# Mutational analysis of a nanobody designed against a general stress protein

The target is the general stress protein of Sporosarcina newyorkensis, or possibly one domain of it: MHEIFTTEQWEDLLDQSNEVPILLMKHSSTCPISLAAFDAFQRVETDLPKYYLIVQKSRPLSREIEGDLQIRHESPQLFLMKNGNVVWQATHYSIREPAITHAIQEHYA

The starting binder is a nanobody of 114 residues: QVQLQESGGGLVQAGGSLRLSCAASGSLASYPQSGWYRQAPGKQREFVAISMPQRTLYAGSVKGRFTISRDNAKNTVYLQMNSLEPEDTAVYYCNVNRGVTQYWGQGTQVTVSA

Predicted starting complex, target first:
């Protein structure tokens, strides 16, 4: 998994999502729910690129992503993105390894 | 729920221009993201342009030649295509998004002759 910090990295992710679906997680590093979700995200086996940001470290980026996507910020929050769009999301306790694997299977083309 | 209808496609010579329109059946203002995609015969659908509230992105192959725009009063998304090349030949689809909810048009054919 690869951490992102900057607007340029976010723009690169959007461009990359036009070639291959990508996974992006908003992670709260001090929250037990987010720690469990992050662990589940790490364990998912996939060829898809996995990205994350740490909300406490990268709050301006987190807000920029909210503004671009017009999806209310949550943490933990996991996006599956394809062609610059969010095609699936999960938040909080819904971020589980089986749910992520199923979403990948539904949207991987 | 919104329905989208593309128009403005057709046959054009290389170097020419076309303007595609995508008319929405409902309020386009409710859908902050919009985009244009294309699919050439035998190829996967590919990204052309995306308009978001704070940024616009273009595929490298069309940057500088194509412009996405919208008119919320007319509930229409546009794609202005200049300096067209034979490689731009494809069916062009528009879409609009709010969150994970997205709607797609049925497509309009653009054919660019040498």
């Amino acid at each position: 998994m690869h951490e992102i910090f900057t607007t340029e990295q976010w723009e690169d992710l959007l461009d990359q999502s036009n070639e291959v679906p990508i996974l992006l997680m908003k992670h709260s590093s001090t929250c037990p729910i987010s720690l469990a979700a992050f662990d589940a995200f790490q364990r998912v086996e996939t060829d898809l690129p996995k990205y994350y940001l740490i909300v406490q470290k990268s709050r301006p980026l987190s807000r920029e992503i909210e503004g671009d996507l017009q999806i209310r910020h949550e943490s933990p929050q996991l996006f599956l993105m394809k062609n610059g769009n969010v095609v699936w999301q999960a938040t909080h306790y819904s971020i589980r390894e089986p749910a992520i694997t199923h979403a990948i299977q539904e949207h991987y083309a | 729920q919104v329905q989208l209808q593309e128009s403005g496609g057709g046959l054009v010579q290389a170097g020419g221009s076309l303007r595609l329109s995508c008319a929405a059946s409902g309020s386009l203002a409710s859908y902050p993201q919009s985009g244009w995609y294309r699919q050439a015969p035998g190829k996967q659908r590919e990204f052309v342009a995306i308009s978001m509230p704070q940024r616009t992105l273009y595929a490298g192959s069309v940057k500088g030649r194509f412009t996405i725009s919208r008119d919320n009063a007319k509930n229409t998304v546009y794609l202005q295509m200049n300096s067209l090349e034979p490689e731009d030949t494809a069916v062009y689809y528009c879409n609009v998004n709010r969150g994970v909810t997205q709607y797609w048009g049925q497509g309009t054919q653009v054919t660019v002759s040498a």

The site comprises helical target residues within Thr7–Glu19 and Arg63–Leu69, the loop residues Gln70, Ile71, Asn83 and Gly84, and the strand Asn85–Gln89. The nanobody meets it with all three complementarity-determining regions (CDRs) and part of its framework. Numbering is sequential along each chain and follows no antibody scheme.

All structures and changes in binding described here are computed predictions, not observations. Each variant carries a binder mutation made in the parent, meaning the best design up to that point.

1. Met52Glu replaces a CDR2 methionine that lies against target Leu14 and Asp68. Should the binder carry this mutation, its predicted affinity falls sharply, so the parent stands. No reliable bound arrangement emerges. A charge may be hard to accommodate in this partly nonpolar spot.

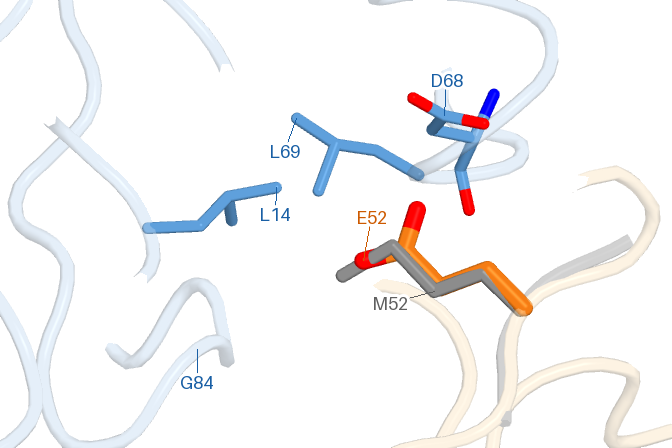
Met52Glu laid onto the parent's pose, with the old side chain gray, the new one orange, and target Leu14, Asp68, Leu69 and Gly84 blue. Only one of the repeated predictions is pictured each time, with dashes for its possible hydrogen bonds; the text goes by what most predictions agree on, which may be fewer bonds.

2. Gln54Arg alters a CDR2 residue that only grazes target Glu64, Gly67 and Asp68. It appears to improve modelled binding and is carried forward. The arginine rests on target Gly67, while binder Gln33 shifts its hydrogen bonding from target Asp68 to Gly84 and Asn85. Positive charge probably suits this acidic helix, although no new salt bridge forms.

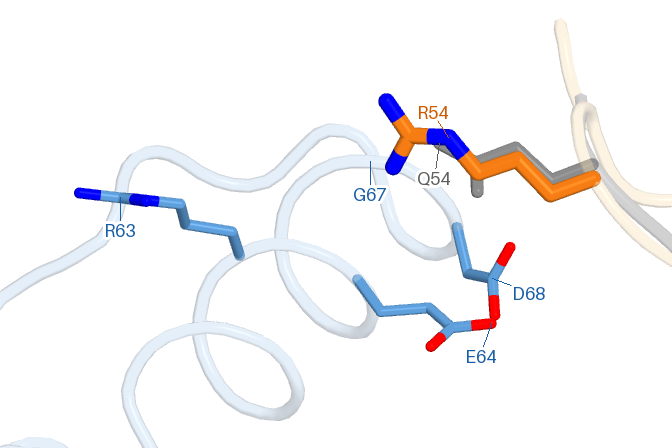
Gln54Arg with target Arg63, Glu64, Gly67 and Asp68.

3. Leu57Tyr changes a CDR2 leucine that contacts target Leu14. Predicted affinity is compromised, and the parent is retained. The tyrosine lies on target Leu14 and Asp15 and hydrogen-bonds to the backbone of Glu11 and Asp15. However, binder Gln33 loses its bond to target Asn85, and binder Phe47 leaves target Asp15. In this parent, those losses may outweigh the gains.

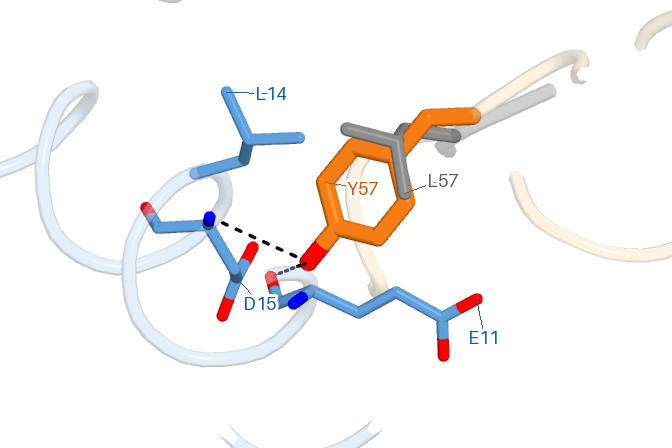
Leu57Tyr with target Glu11, Leu14 and Asp15.

4. Gln33Arg replaces the CDR1 glutamine that hydrogen-bonds to target Asn85 and the Gly84 backbone. It can be regarded as a large upgrade to predicted binding, and it joins Gln54Arg in the parent. Arginine keeps both bonds, adds one to the target Asp68 backbone and lies against Leu69. Its length and multiple hydrogen-bond donors probably let it bridge the helix and the loop leading into the strand.

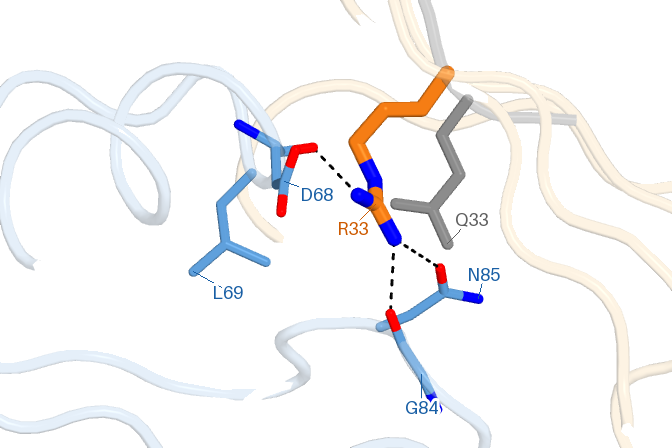
Gln33Arg with target Asp68, Leu69, Gly84 and Asn85.

5. Pro32Ala alters a CDR1 proline resting on target Gln70. Built from the parent, this variant is predicted to bind about equally well and is not adopted. Alanine maintains the contact, which suggests that the proline ring is dispensable.

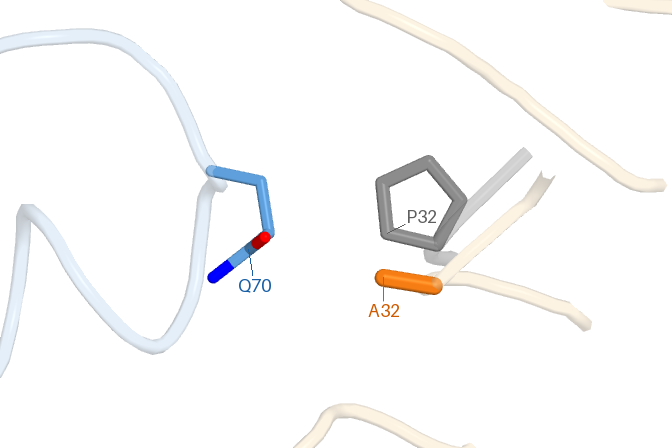
Pro32Ala with target Gln70.

6. Arg33Ser shortens the side chain that spans target Asp68, Leu69, Gly84 and Asn85. With this mutation, affinity is expected to drop steeply, and arginine stays. Serine makes only marginal contact with target Asn85, apparently lacking the reach to bridge the site.

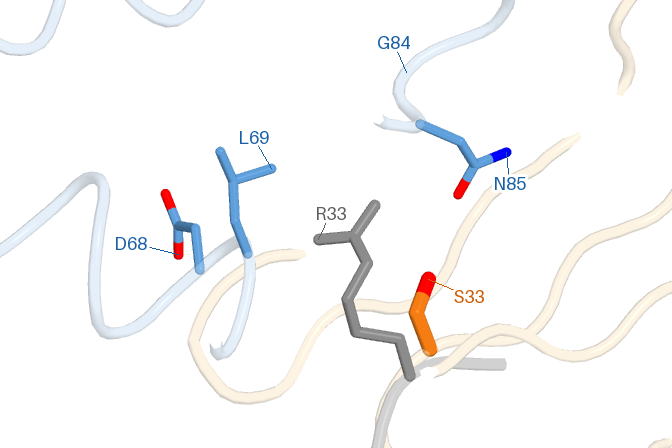
Arg33Ser with target Asp68, Leu69, Gly84 and Asn85.

7. Arg33Tyr exchanges the same bridging arginine for an aromatic residue. It appears to impair computed binding severely and is discarded. The binder cannot be placed with confidence, so any explanation is tentative, but a rigid ring with one hydroxyl is unlikely to reproduce arginine's hydrogen bonds.

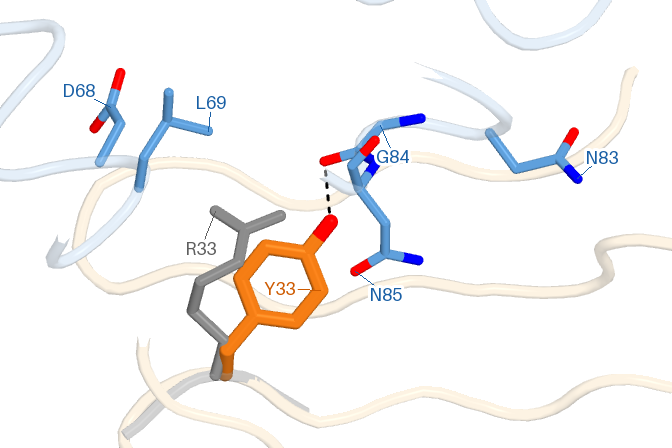
Arg33Tyr with target Asp68, Leu69, Asn83, Gly84 and Asn85.

8. Val100Ile enlarges a CDR3 residue lying along target Val86, Val87 and Trp88. Predicted affinity is essentially unaltered, and the parent keeps valine. Isoleucine touches the same strand residues, so its extra carbon seems to add little.

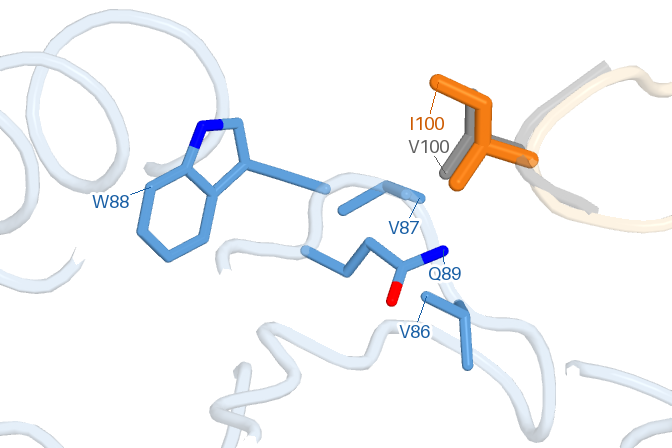
Val100Ile with target Val86, Val87, Trp88 and Gln89.

9. Pro32Thr introduces a hydroxyl where proline meets target Gln70. This amounts to a downgrade in modelled binding and is not kept. A hydrogen bond to Gln70 replaces the packing contact. Since alanine preserves that packing and is tolerated, the polar bond, which must compete with water, may be a poor exchange.

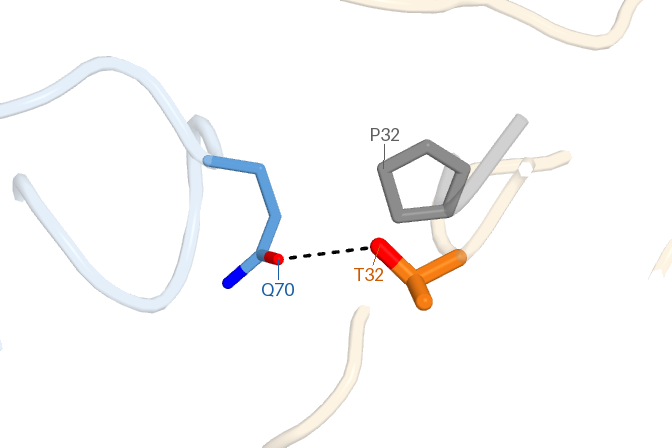
Pro32Thr with target Gln70.

10. Gly99Val adds a branched side chain to a CDR3 position that skims target Ile71 and Val86. Relative to its parent, the variant is predicted to be much the weaker binder and is dropped. Valine makes only glancing contact with those residues and target Gln89. Meanwhile, binder Arg33 trades its bonds to the target Asp68 and Gly84 backbones for one to Leu69, and binder Tyr37 loses its bond to target Asn85. Glycine may permit a loop shape that keeps these neighbors aligned.

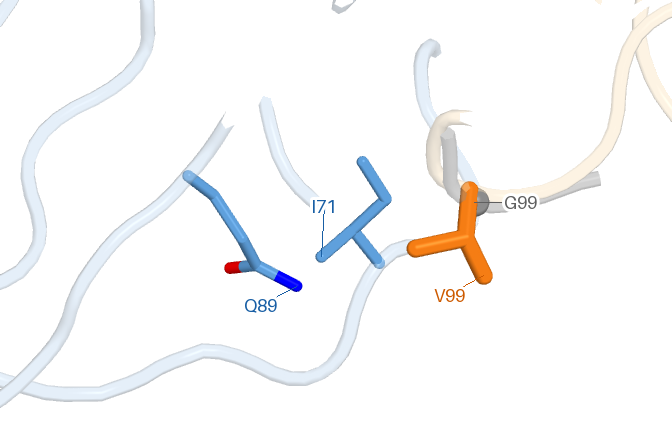
Gly99Val with target Ile71 and Gln89.

11. Met52Arg places a positive charge where methionine now rests on target Asp68. Should the binder carry it, computed affinity falls markedly, so methionine remains. Arginine forms salt bridges with target Glu11 and Asp68 and touches Leu14, contacts that do not explain the result. The cost of burying a charge may contribute, as may packing lost by binder Glu46, Pro53 and Val100.

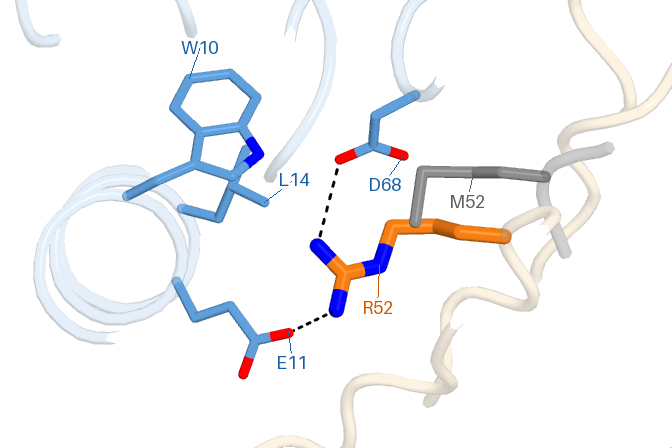
Met52Arg with target Trp10, Glu11, Leu14 and Asp68.

12. Ile50Asn puts a polar residue at a CDR2 position lying against target Gly84. It appears to weaken predicted binding and is set aside. Asparagine hydrogen-bonds to the target Asn83 backbone, but binder Arg45 loses its bond to that residue, and binder Arg33 again shifts from target Asp68 and Gly84 to Leu69. Nonpolar packing here probably helps to position the surrounding hydrogen bonds.

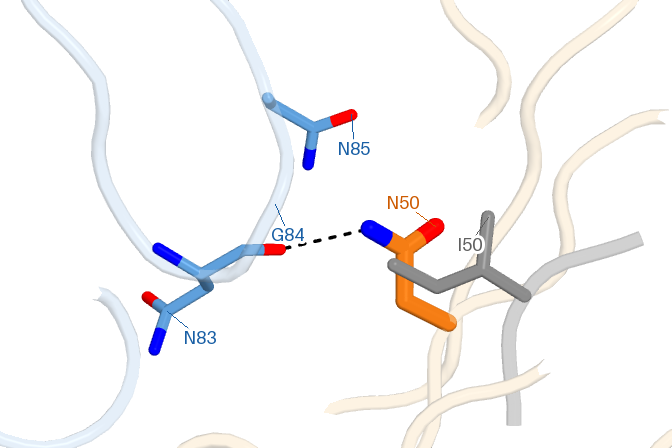
Ile50Asn with target Asn83, Gly84 and Asn85.

13. Leu57Tyr is now made in the Gln33Arg+Gln54Arg parent, where leucine still contacts target Leu14. Predicted affinity is improved, and the variant becomes the parent. Tyrosine lies across target Glu11, Leu14 and Asp15, hydrogen-bonding to Asp15 and the Glu11 backbone, with no contacts lost elsewhere. This parent differs from that of variant 3 only at position 33, so Arg33 may steady the interface enough to accommodate the ring.

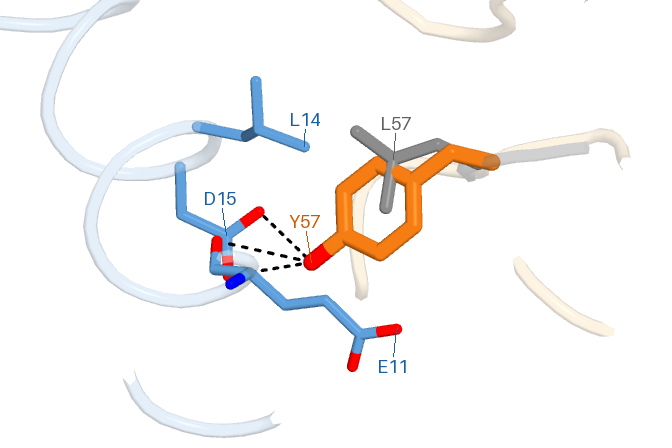
Leu57Tyr with target Glu11, Leu14 and Asp15.

14. Arg33Ile substitutes a hydrocarbon side chain for the arginine that bonds to target Asp68, Gly84 and Asn85 and touches Leu69. It represents a major downgrade to expected binding, and the parent stands. Isoleucine retains only the Leu69 contact, which suggests that packing cannot replace the hydrogen bonds.

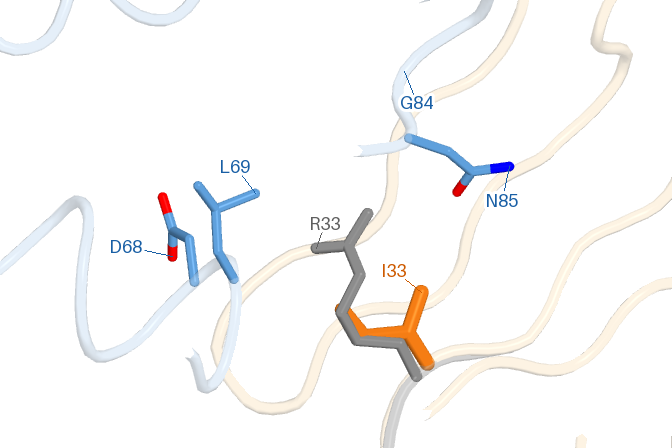
Arg33Ile with target Asp68, Leu69, Gly84 and Asn85.

15. Arg55Ser replaces a CDR2 arginine that forms salt bridges with target Glu11, Glu64 and Asp68. Compared with the parent, the variant is modelled as a far weaker binder and is rejected. Serine offers only a hydrogen bond to target Asp68, probably leaving the acidic cluster without a close countercharge.

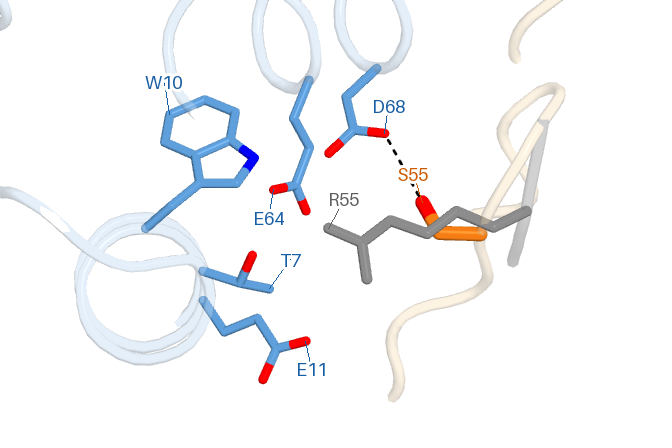
Arg55Ser with target Thr7, Trp10, Glu11, Glu64 and Asp68.

16. Met52Lys puts a flexible, positively charged side chain where methionine contacts target Asp68. If the binder carries it, predicted affinity declines greatly, and the parent is unchanged. No dependable pose is obtained. Together with glutamate and arginine, lysine suggests that this position disfavors charge of either sign.

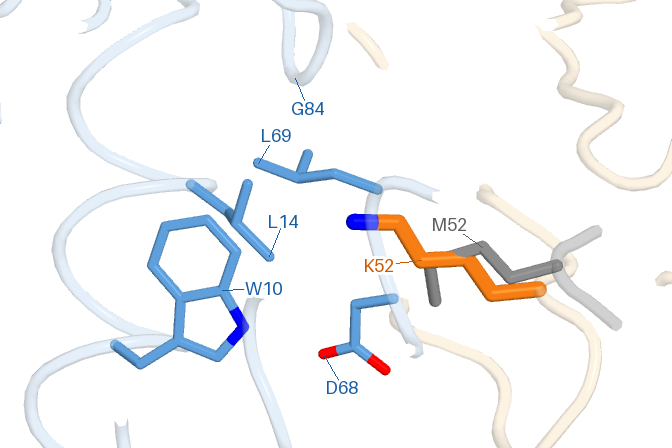
Met52Lys with target Trp10, Leu14, Asp68, Leu69 and Gly84.

The best design overall is Gln33Arg+Gln54Arg+Leu57Tyr, which has a confidently modelled interface and is predicted to bind far better than the starting nanobody: QVQLQESGGGLVQAGGSLRLSCAASGSLASYPRSGWYRQAPGKQREFVAISMPRRTYYAGSVKGRFTISRDNAKNTVYLQMNSLEPEDTAVYYCNVNRGVTQYWGQGTQVTVSA

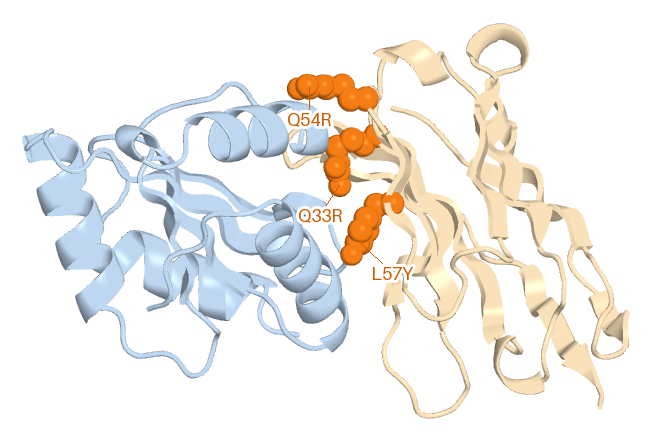
The final complex, with the target pale blue, the binder pale orange, and the side chains of Gln33Arg+Gln54Arg+Leu57Tyr as orange spheres.

Against this target, the predictions favor an interface carried by two binder arginines. Arg33 links the target's Asp68 backbone to Gly84 and Asn85, and glutamine, serine, tyrosine and isoleucine all fall well short of it. Arg55 pairs with the target's acidic Glu11, Glu64 and Asp68. A further arginine at binder position 54 helps, as does tyrosine at 57 when Arg33 is present.

Around these residues, the predictions favor nonpolar packing from the binder: proline or alanine at 32, isoleucine at 50, methionine at 52, and valine or isoleucine at 100, with glycine retained at 99. They argue against shortening Arg33 or Arg55, trading packing for a hydrogen bond at 32 or 50, adding branched bulk at 99, and placing a charge at 52, even with acidic target residues within reach.